Scientist: How does a binder grip a site where greasy strand residues lie beside a charged helix and a glycine-ended tail that offers largely backbone? That is the problem posed by the molybdopterin synthase sulfur carrier subunit from Alphaproteobacteria.

The target sequence is: MRLLYFAWIRQQTGIGEEEVPLPTGISDVSGLIEWLRERDANFSTALEDISALRVAVNQEFATFDTKITDRDEVALFPPMTGG

The starting binder, a nanobody numbered sequentially along its chain, is: EVQLVESGGGLVQPGGSLRLSCAASGRDSSPDNMAWYRQAPGKGRELVAGIFFNYLPLYADSVKGRFTISRDNAKNTLYLQMNSLRPEDTAVYYCAANYDDGYYFDFEDEGLFDYWGQGTLVTVSS

Computed backbone of the complex, before any changes:
């Protein structure tokens, strides 16, 4: 799967994008975030407060309950407003 | 040092189409956020559409389904395809850009955009 990190999330993790296999037993964004949070201290800090996060799946706004597969692209970014 | 240059404005009849372009120059990297604003005579400037890193477009309700924002990062150019134009779309259209990876972004906050173009006039009239 492809992962994208924007804004302060990119700065905190040190990564703008990567390709990783979706771990076995993870089927939604919430599970993916828990797995990412356990990766290292930078990810744990960046993803600690999910109220400060928004998610897109395949370039569409999504929720943390959105189902995902290993073929999906998931982007994490800060809250945005605009109309 | 950063320059935004709009083009593509003009006179068009109601129901017509125009495509606006905004070329960004003066830095090595593409802006983090870009937007189109417009200002009709006697009114304040309002957001039309925004795009986050050529990834997530946002639209004002008044233009949804008629206008399409897009970005070509290789050409460092922002586009606004305007279809089904109405007389109330008559305005000067401005390109705006920001290079800040902040903690949140509000496309309706003009103060968060550091760079602005000179504007291109769109007139929709029979």
């Amino acid at each position: 799967m492809r992962l994208l990190y924007f804004a302060w999330i990119r700065q905190q993790t040190g990564i703008g994008e990567e390709e990783v296999p979706l771990p076995t037993g993870i089927s939604d964004v919430s599970g993916l975030i828990e797995w990412l949070r356990e990766r290292d201290a930078n990810f744990s800090t960046a993803l600690e407060d999910i109220s400060a996060l928004r998610v897109a799946v395949n370039q569409e706004f999504a929720t943390f309950d959105t189902k995902i597969t290993d073929r999906d692209e998931v982007a994490l970014f800060p809250p945005m407003t605009g109309g | 040092e950063v320059q935004l240059v709009e083009s593509g404005g003009g006179l068009v009849q109601p129901g017509g189409s125009l495509r606006l372009s905004c070329a960004a120059s003066g830095r090595d990297s593409s802006p983090d956020n870009m937007a189109w604003y417009r200002q009709a005579p006697g009114k304040g400037r309002e957001l039309v559409a925004g795009i986050f890193f050529n990834y997530l477009p946002l639209y004002a309700d008044s233009v949804k389904g008629r206008f399409t924002i897009s970005r070509d990062n290789a050409k460092n150019t922002l586009y606004l395809q305007m279809n089904s134009l109405r007389p109330e779309d008559t305005a000067v259209y401005y390109c705006a850009a920001n290079y800040d990876d902040g903690y949140y972004f509000d496309f309706e906050d003009e103060g968060l955009f550091d760079y602005w173009g000179q504007g291109t006039l769109v007139t929709v009239s029979s």

Colleague: Such a site calls for both nonpolar packing and hydrogen bonding. At the start, the nanobody's CDR2 covers the target's strands around F6 and F77, while CDR3 runs from the target's W8 and R10 to its tail, P79 through G83. All the structures and outcomes here are model predictions, untested by experiment.

Scientist: What happens with L58Y and Y59F, in the binder's CDR2?

Colleague: That mutant scores about level with the starting design, which stays the parent. L58 rests against the target's F61, and Y59 has no steady partner. The mutant cannot be placed reliably, so the contacts don't explain the tie.

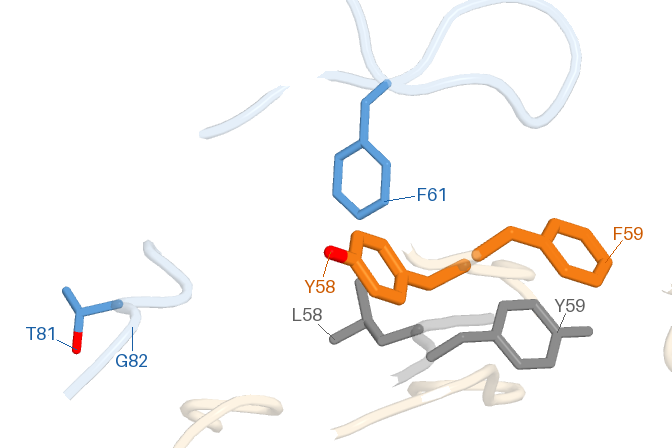
Binder edits L58Y and Y59F near target F61, T81 and G82, with old side chains gray, new ones orange and target residues blue. Here and below, any dashes link polar atoms that lie close in one sampled model; the text follows the consensus of the predictions, so the two can differ.

Scientist: And N33F, in CDR1?

Colleague: It scores far above the parent and replaces it. N33 has no lasting contact, whereas F33 lies against the target's M80. Methionine's flexible, polarizable side chain suits an aromatic ring, which plausibly explains the gain. Elsewhere, binder D32 gains a hydrogen bond to the target's A7 backbone, and binder F52 and L56 reach target F77 and E60, respectively. Binder Y55 leaves target L4 and F6.

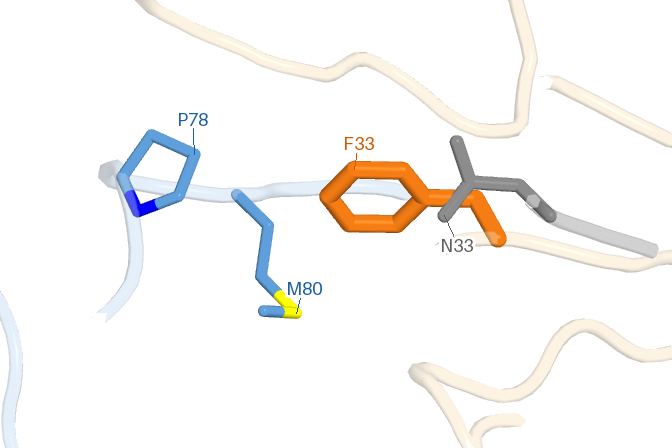
Binder edit N33F with target P78 and M80.

Scientist: With F33 in place, what about S30M in CDR1 and Y103D in CDR3?

Colleague: Together they are predicted to diminish binding greatly. S30 has no steady partner, but Y103 leans on the target's W8, and a short, charged aspartate is probably a poor match for that indole. The mutant's pose is uncertain, and the pair doesn't separate the edits.

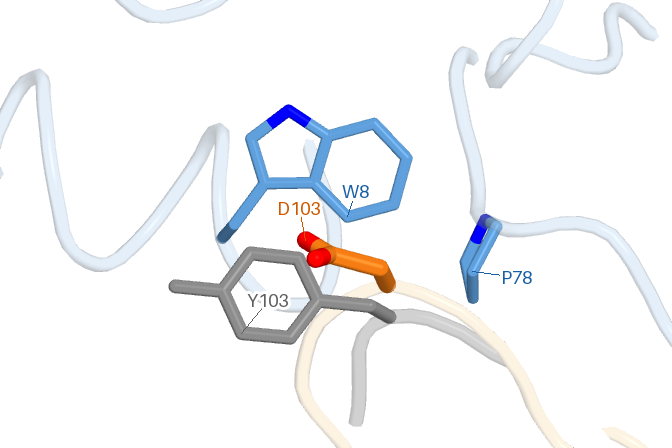
Binder edit Y103D with target W8 and P78.

Scientist: How about Y55N in CDR2 with D100T in CDR3?

Colleague: This one scores far below the parent. Y55 contacts the target's A56, Q59 and A75 and hydrogen-bonds to its E73, while D100 forms a salt bridge with target R10. The edits remove a ring and a charge. Either could matter, and there is no dependable pose to inspect.

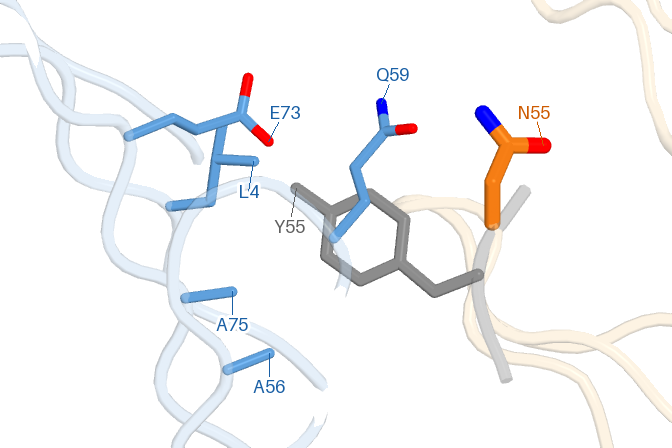
Binder edit Y55N with target A56, Q59, E73 and A75.

Scientist: What do Y59I in CDR2 and Y104S in CDR3 do?

Colleague: They sharply diminish predicted binding. Y59 only grazes the target's G83, and isoleucine finds no steady contact. Y104 spans target P79 and T81, but serine keeps only P79. Binder Y55 also loses target A56. Thinner coverage of the tail is a reasonable explanation, though neither edit is isolated.

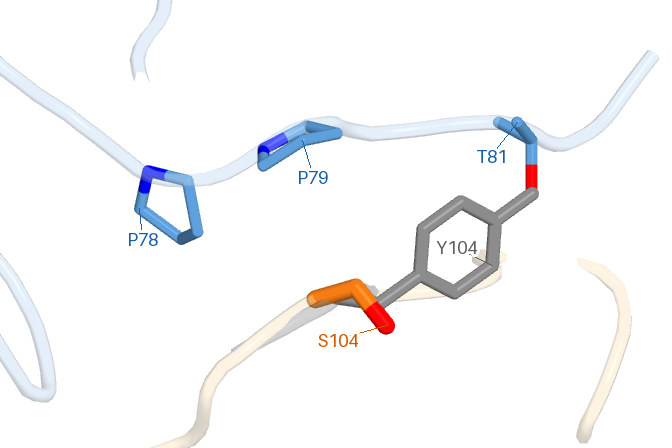
Binder edit Y104S with target P78, P79 and T81.

Scientist: And Y103D by itself?

Colleague: It scores below the parent. Where tyrosine sits against the target's W8, aspartate merely brushes W8, P78 and P79. Binder Y55 also loses target A56 and its hydrogen bond to E73. Here the cost belongs to one edit, probably because a carboxylate is expensive to take out of water and gets little back from those nonpolar rings.

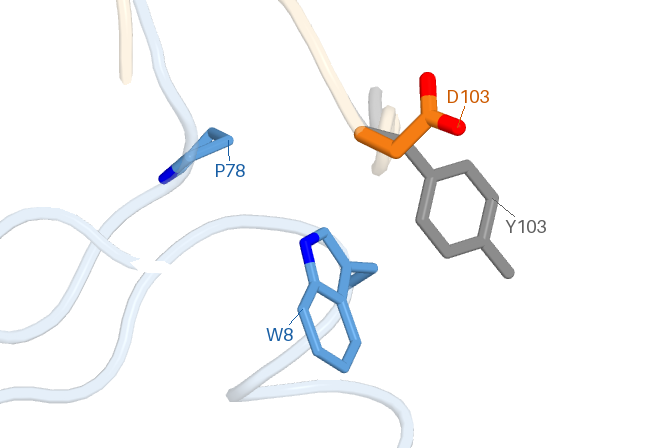
Binder edit Y103D beside target W8 and P78.

Scientist: What about Y55H with the CDR3 edit F105V?

Colleague: The mutant scores far below the parent, and its placement is unclear. Histidine is smaller and more polar than Y55, so it may fit less well by the target's A56, Q59 and A75. F105 bonds through its backbone to the backbone of target P79 and T81. Valine retains those atoms, but might alter the loop that presents them.

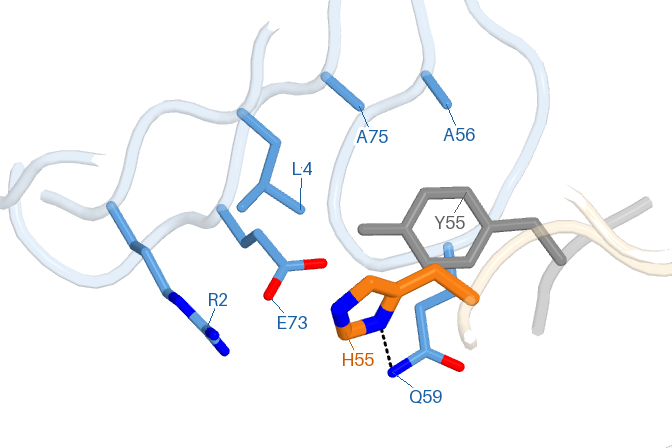
Binder edit Y55H with target A56, Q59, E73 and A75.

Scientist: Suppose the edits are F52L in CDR2 and F107N in CDR3.

Colleague: That combination is predicted to diminish binding markedly. F52 nestles among the target's F6, F77 and M80, and F107 pairs backbone to backbone with target T81. Leucine stays hydrophobic, while asparagine is a larger chemical departure, but without a trustworthy pose the cause remains open.

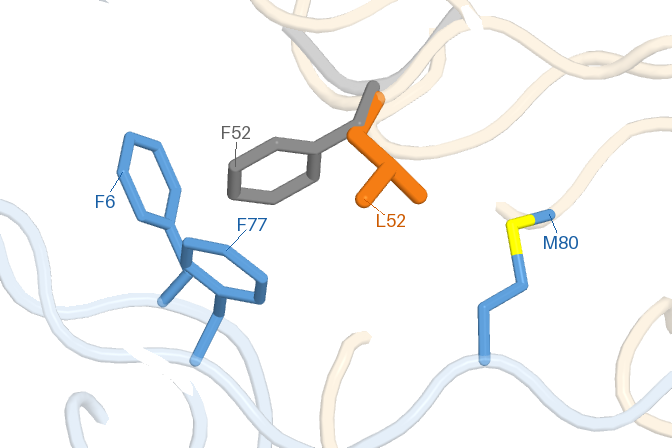
Binder edit F52L with target F6, F77 and M80.

Scientist: How do Y103I and F107L fare, both in CDR3?

Colleague: They score far below the parent. Locally, much survives: I103 still meets the target's W8, and L107 keeps the backbone bond to T81 and adds packing there. Some contacts appear, including binder F105 with target A7 and a hydrogen bond from binder Y104 to target T81. However, binder F33 loses target M80, and Y55 trades target A56 and E73 for L4. The cost may lie in those distant shifts.

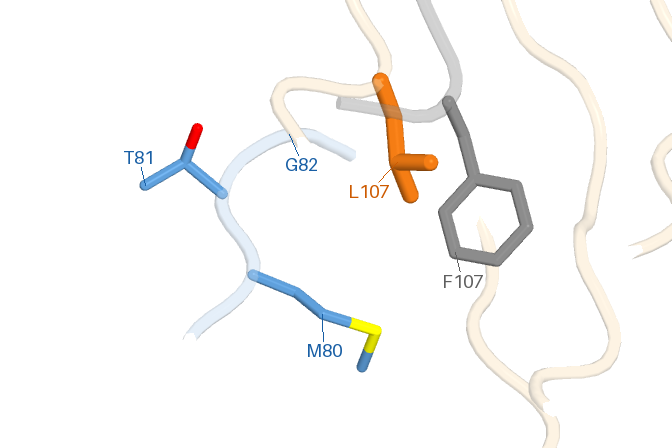
Binder edit F107L with target M80, T81 and G82.

Scientist: What comes of F52D with the CDR3 edit D101S?

Colleague: Predicted binding diminishes steeply, and no reliable pose emerges. F52D would put a charge among the target's F6, F77 and M80, which offer nothing to neutralize it. D101S shortens a residue that touches and hydrogen-bonds to target Q11. Burying a charge looks costly, although both edits could contribute.

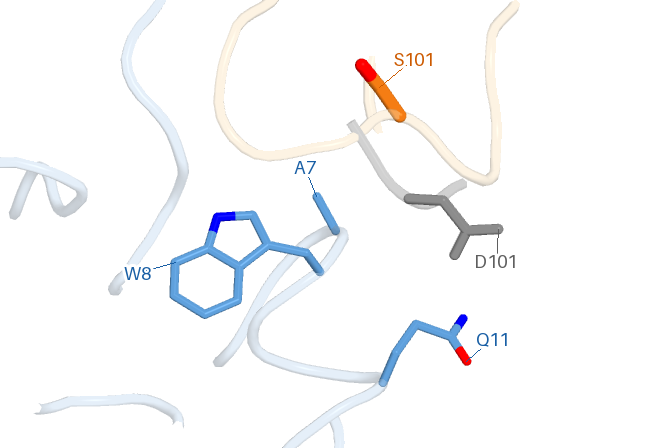
Binder edit D101S, laid onto the parent's pose, with target A7, W8 and Q11.

Scientist: And S29R in CDR1 with D100N in CDR3?

Colleague: This pair is predicted to boost binding, and both edits pass into the new parent. S29 has no steady contact, while R29 lies against the target's R10, despite their like charges. N100 gives up the salt bridge to that same R10, and binder Y55 loses target A56 and its hydrogen bond to E73. Arginines can stack their flat guanidinium groups, which might help, but the contacts don't readily explain this gain.

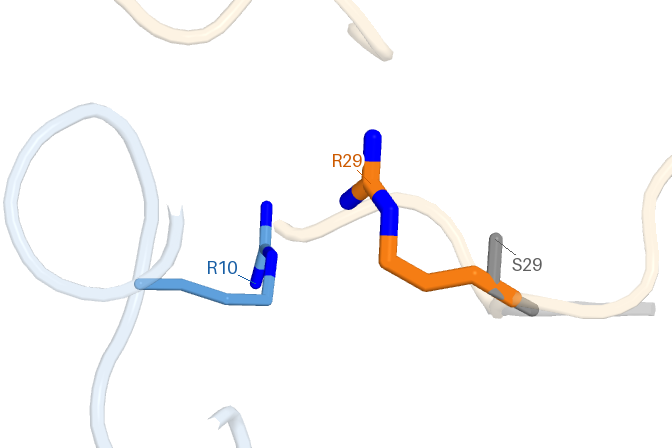
Binder edit S29R with target R10.

Scientist: On that parent, what do Y55Q and Y103I give?

Colleague: A mutant that scores far below it, with no clear pose. In the parent, Y55 rests on the target's Q59 and Y103 on its W8. Both edits remove broad, rigid rings, so poorer packing at either place is plausible.

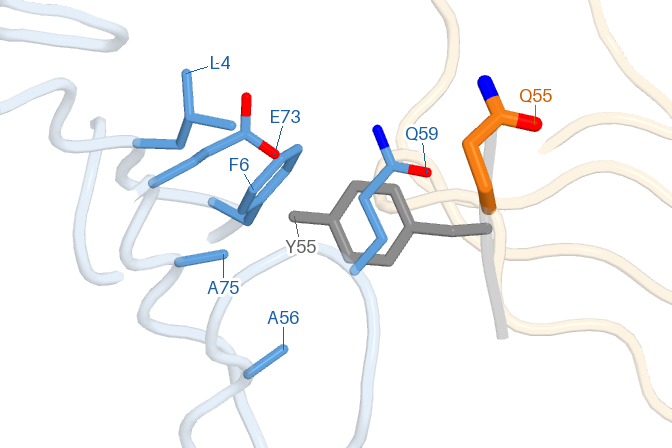
Binder edit Y55Q, laid onto the parent's pose, with target F6, Q59, E73 and A75.

Scientist: What about F52I with D106E in CDR3?

Colleague: They are expected to diminish binding greatly. I52 keeps the target's M80 but loses F6 and F77, while E106 touches target T81 as aspartate does. Binder Y55 recovers target L4, E73 and A75, but binder R29, L56 and L58 lose target R10, M80 and G82, respectively. Isoleucine branches close to the backbone, so I suspect that shape matters at 52 as well as greasiness.

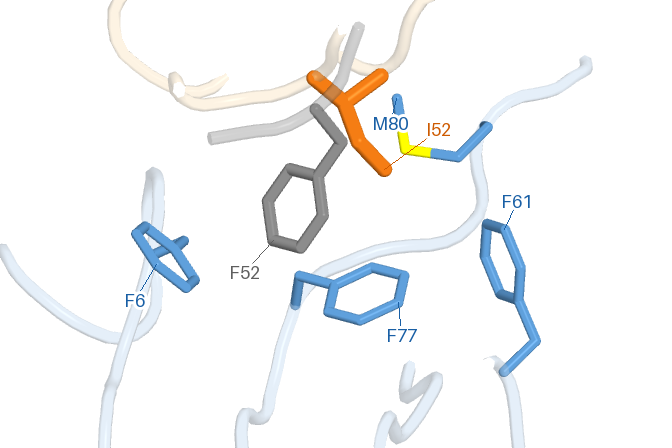
Binder edit F52I with target F6, F61, F77 and M80.

Scientist: How does F33L with Y55L compare?

Colleague: It scores below the parent. L33 loses the contact F33 makes with the target's M80, whereas L55 keeps target Q59 and adds F61. Binder F52 also leaves M80, and L56 leaves target E60 and F77. Binder F105 picks up target A7, P78 and M80, apparently without making up the difference. Either missing ring could be responsible.

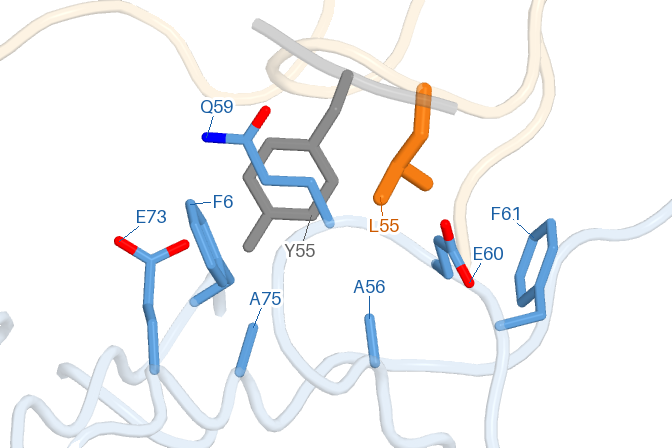
Binder edit Y55L with target F6, Q59, F61 and A75.

Scientist: And Y55V alone?

Colleague: That single edit scores far below the parent. Valine touches the target's Q59 just as tyrosine does, so the contacts don't account for the drop. My inference is that a short, branched side chain fills this space poorly.

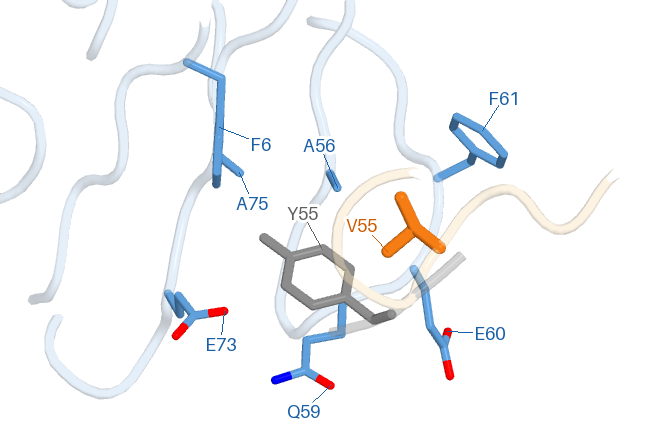
Binder edit Y55V with target F6, Q59, F61 and A75.

Scientist: What happens with Y103W and F105W?

Colleague: They are predicted to diminish binding substantially. W103 stays on the target's W8 and adds a backbone hydrogen bond. W105 keeps the backbone pairing with target P79 and T81 and adds P78 and M80. Meanwhile, binder L56 loses target M80, binder E108 loses target G83, and binder D106 swaps packing on T81 for a hydrogen bond. Perhaps the bulkier rings displace their neighbors; added local contacts need not improve the whole interface.

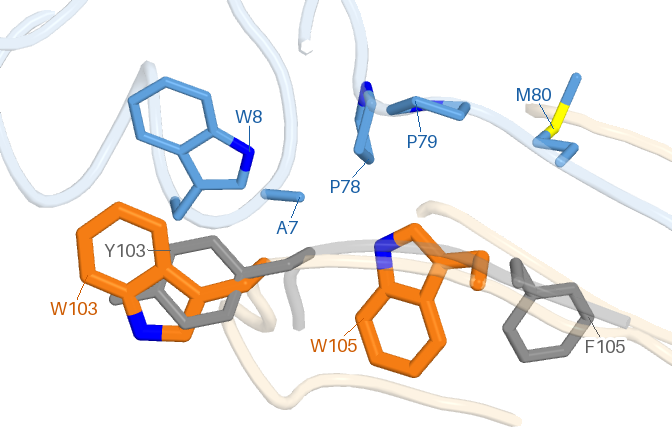
Binder edits Y103W and F105W with target W8, P78, P79 and M80.

Scientist: What about F52L with Y55F?

Colleague: This mutant scores above the parent and takes its place. L52 preserves the contacts with the target's F6, F77 and M80. F55 keeps target Q59 and also reaches F6 and A75. The parent's Y55 has already lost its bond to target E73, so shedding the hydroxyl may let the ring settle onto nonpolar surface. The credit can't be divided, but leucine is tolerated here, which casts suspicion on F107N in the earlier pairing with F52L.

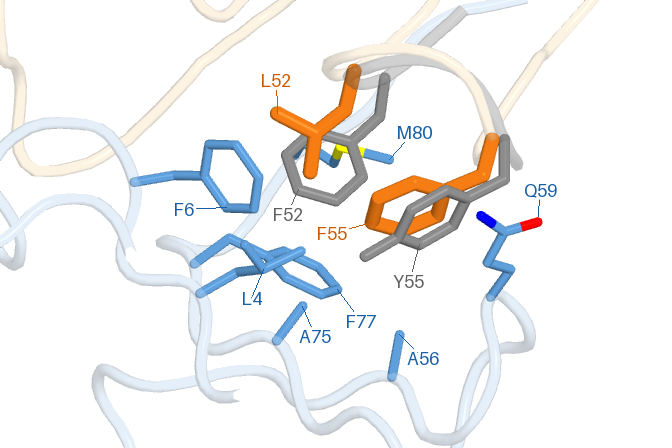
Binder edits F52L and Y55F with target F6, Q59, A75, F77 and M80.

Scientist: From there, what do F55T and L58V do?

Colleague: They diminish predicted binding. T55 holds on to the target's Q59 but loses F6 and A75, while V58 keeps target G82 and adds G83. Binder L56 gains target A56, and D106 switches from packing to hydrogen bonding with target T81. The loss at 55 echoes Y55V, though L58V may contribute.

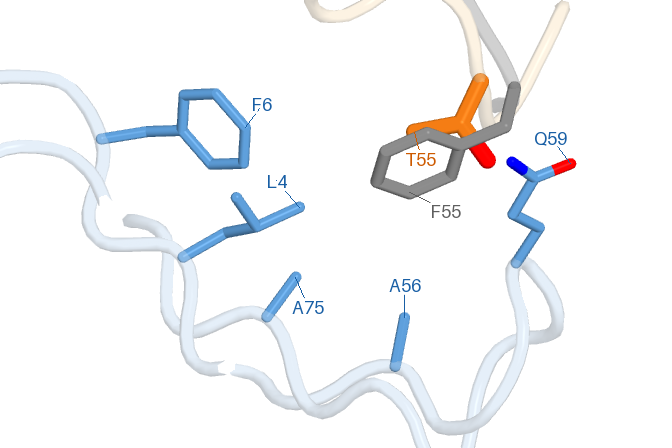
Binder edit F55T with target F6, Q59 and A75.

Scientist: And S30N with F33N, in CDR1?

Colleague: The pair scores far below the parent and yields no dependable pose. S30 has no steady partner, but F33 now covers the target's P78 and M80. Restoring asparagine removes that ring, so the result agrees with the earlier gain from N33F alone, even if S30N can't be excluded.

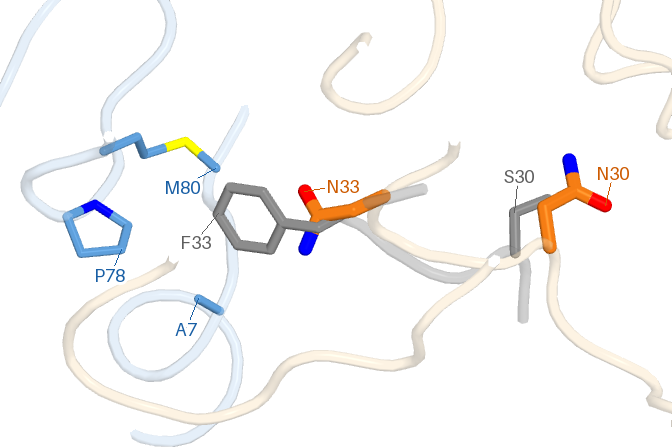
Binder edits S30N and F33N with target A7, P78 and M80.

Scientist: Which design comes out best overall?

Colleague: The one carrying S29R, N33F, F52L, Y55F and D100N. It scores far above the start, and its interface is predicted with confidence.

Its sequence is: EVQLVESGGGLVQPGGSLRLSCAASGRDRSPDFMAWYRQAPGKGRELVAGILFNFLPLYADSVKGRFTISRDNAKNTLYLQMNSLRPEDTAVYYCAANYNDGYYFDFEDEGLFDYWGQGTLVTVSS

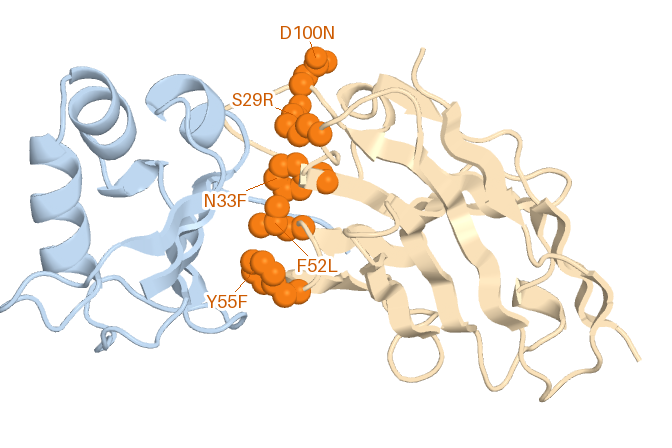
The whole final complex, with the target pale blue, the binder pale orange and side chains that differ from the start as orange spheres.

Scientist: So what does this target want from a binder?

Colleague: The predictions favor well-fitted hydrophobic cover over the target's F6, F77 and M80. The clearest case is phenylalanine at binder position 33, against target P78 and M80. Position 52 accommodates leucine or phenylalanine, and position 55 favors phenylalanine or tyrosine, with binder F53 and L56 completing the patch.

In CDR3, they favor keeping Y103 on the target's W8, Y104 across its P79 and T81, and the backbone of F105 and F107 paired with its tail. At the polar edge, binder D32 and D101 form salt bridges with target R10. Binder R29 and N100 are supported only as a pair.

The best-supported things to avoid are aspartate at 103 and valine at 55, each unfavorable alone. Paired edits also argue, less directly, against aspartate or isoleucine at 52, losing the ring at 33, and shrinking or enlarging the CDR3 aromatics.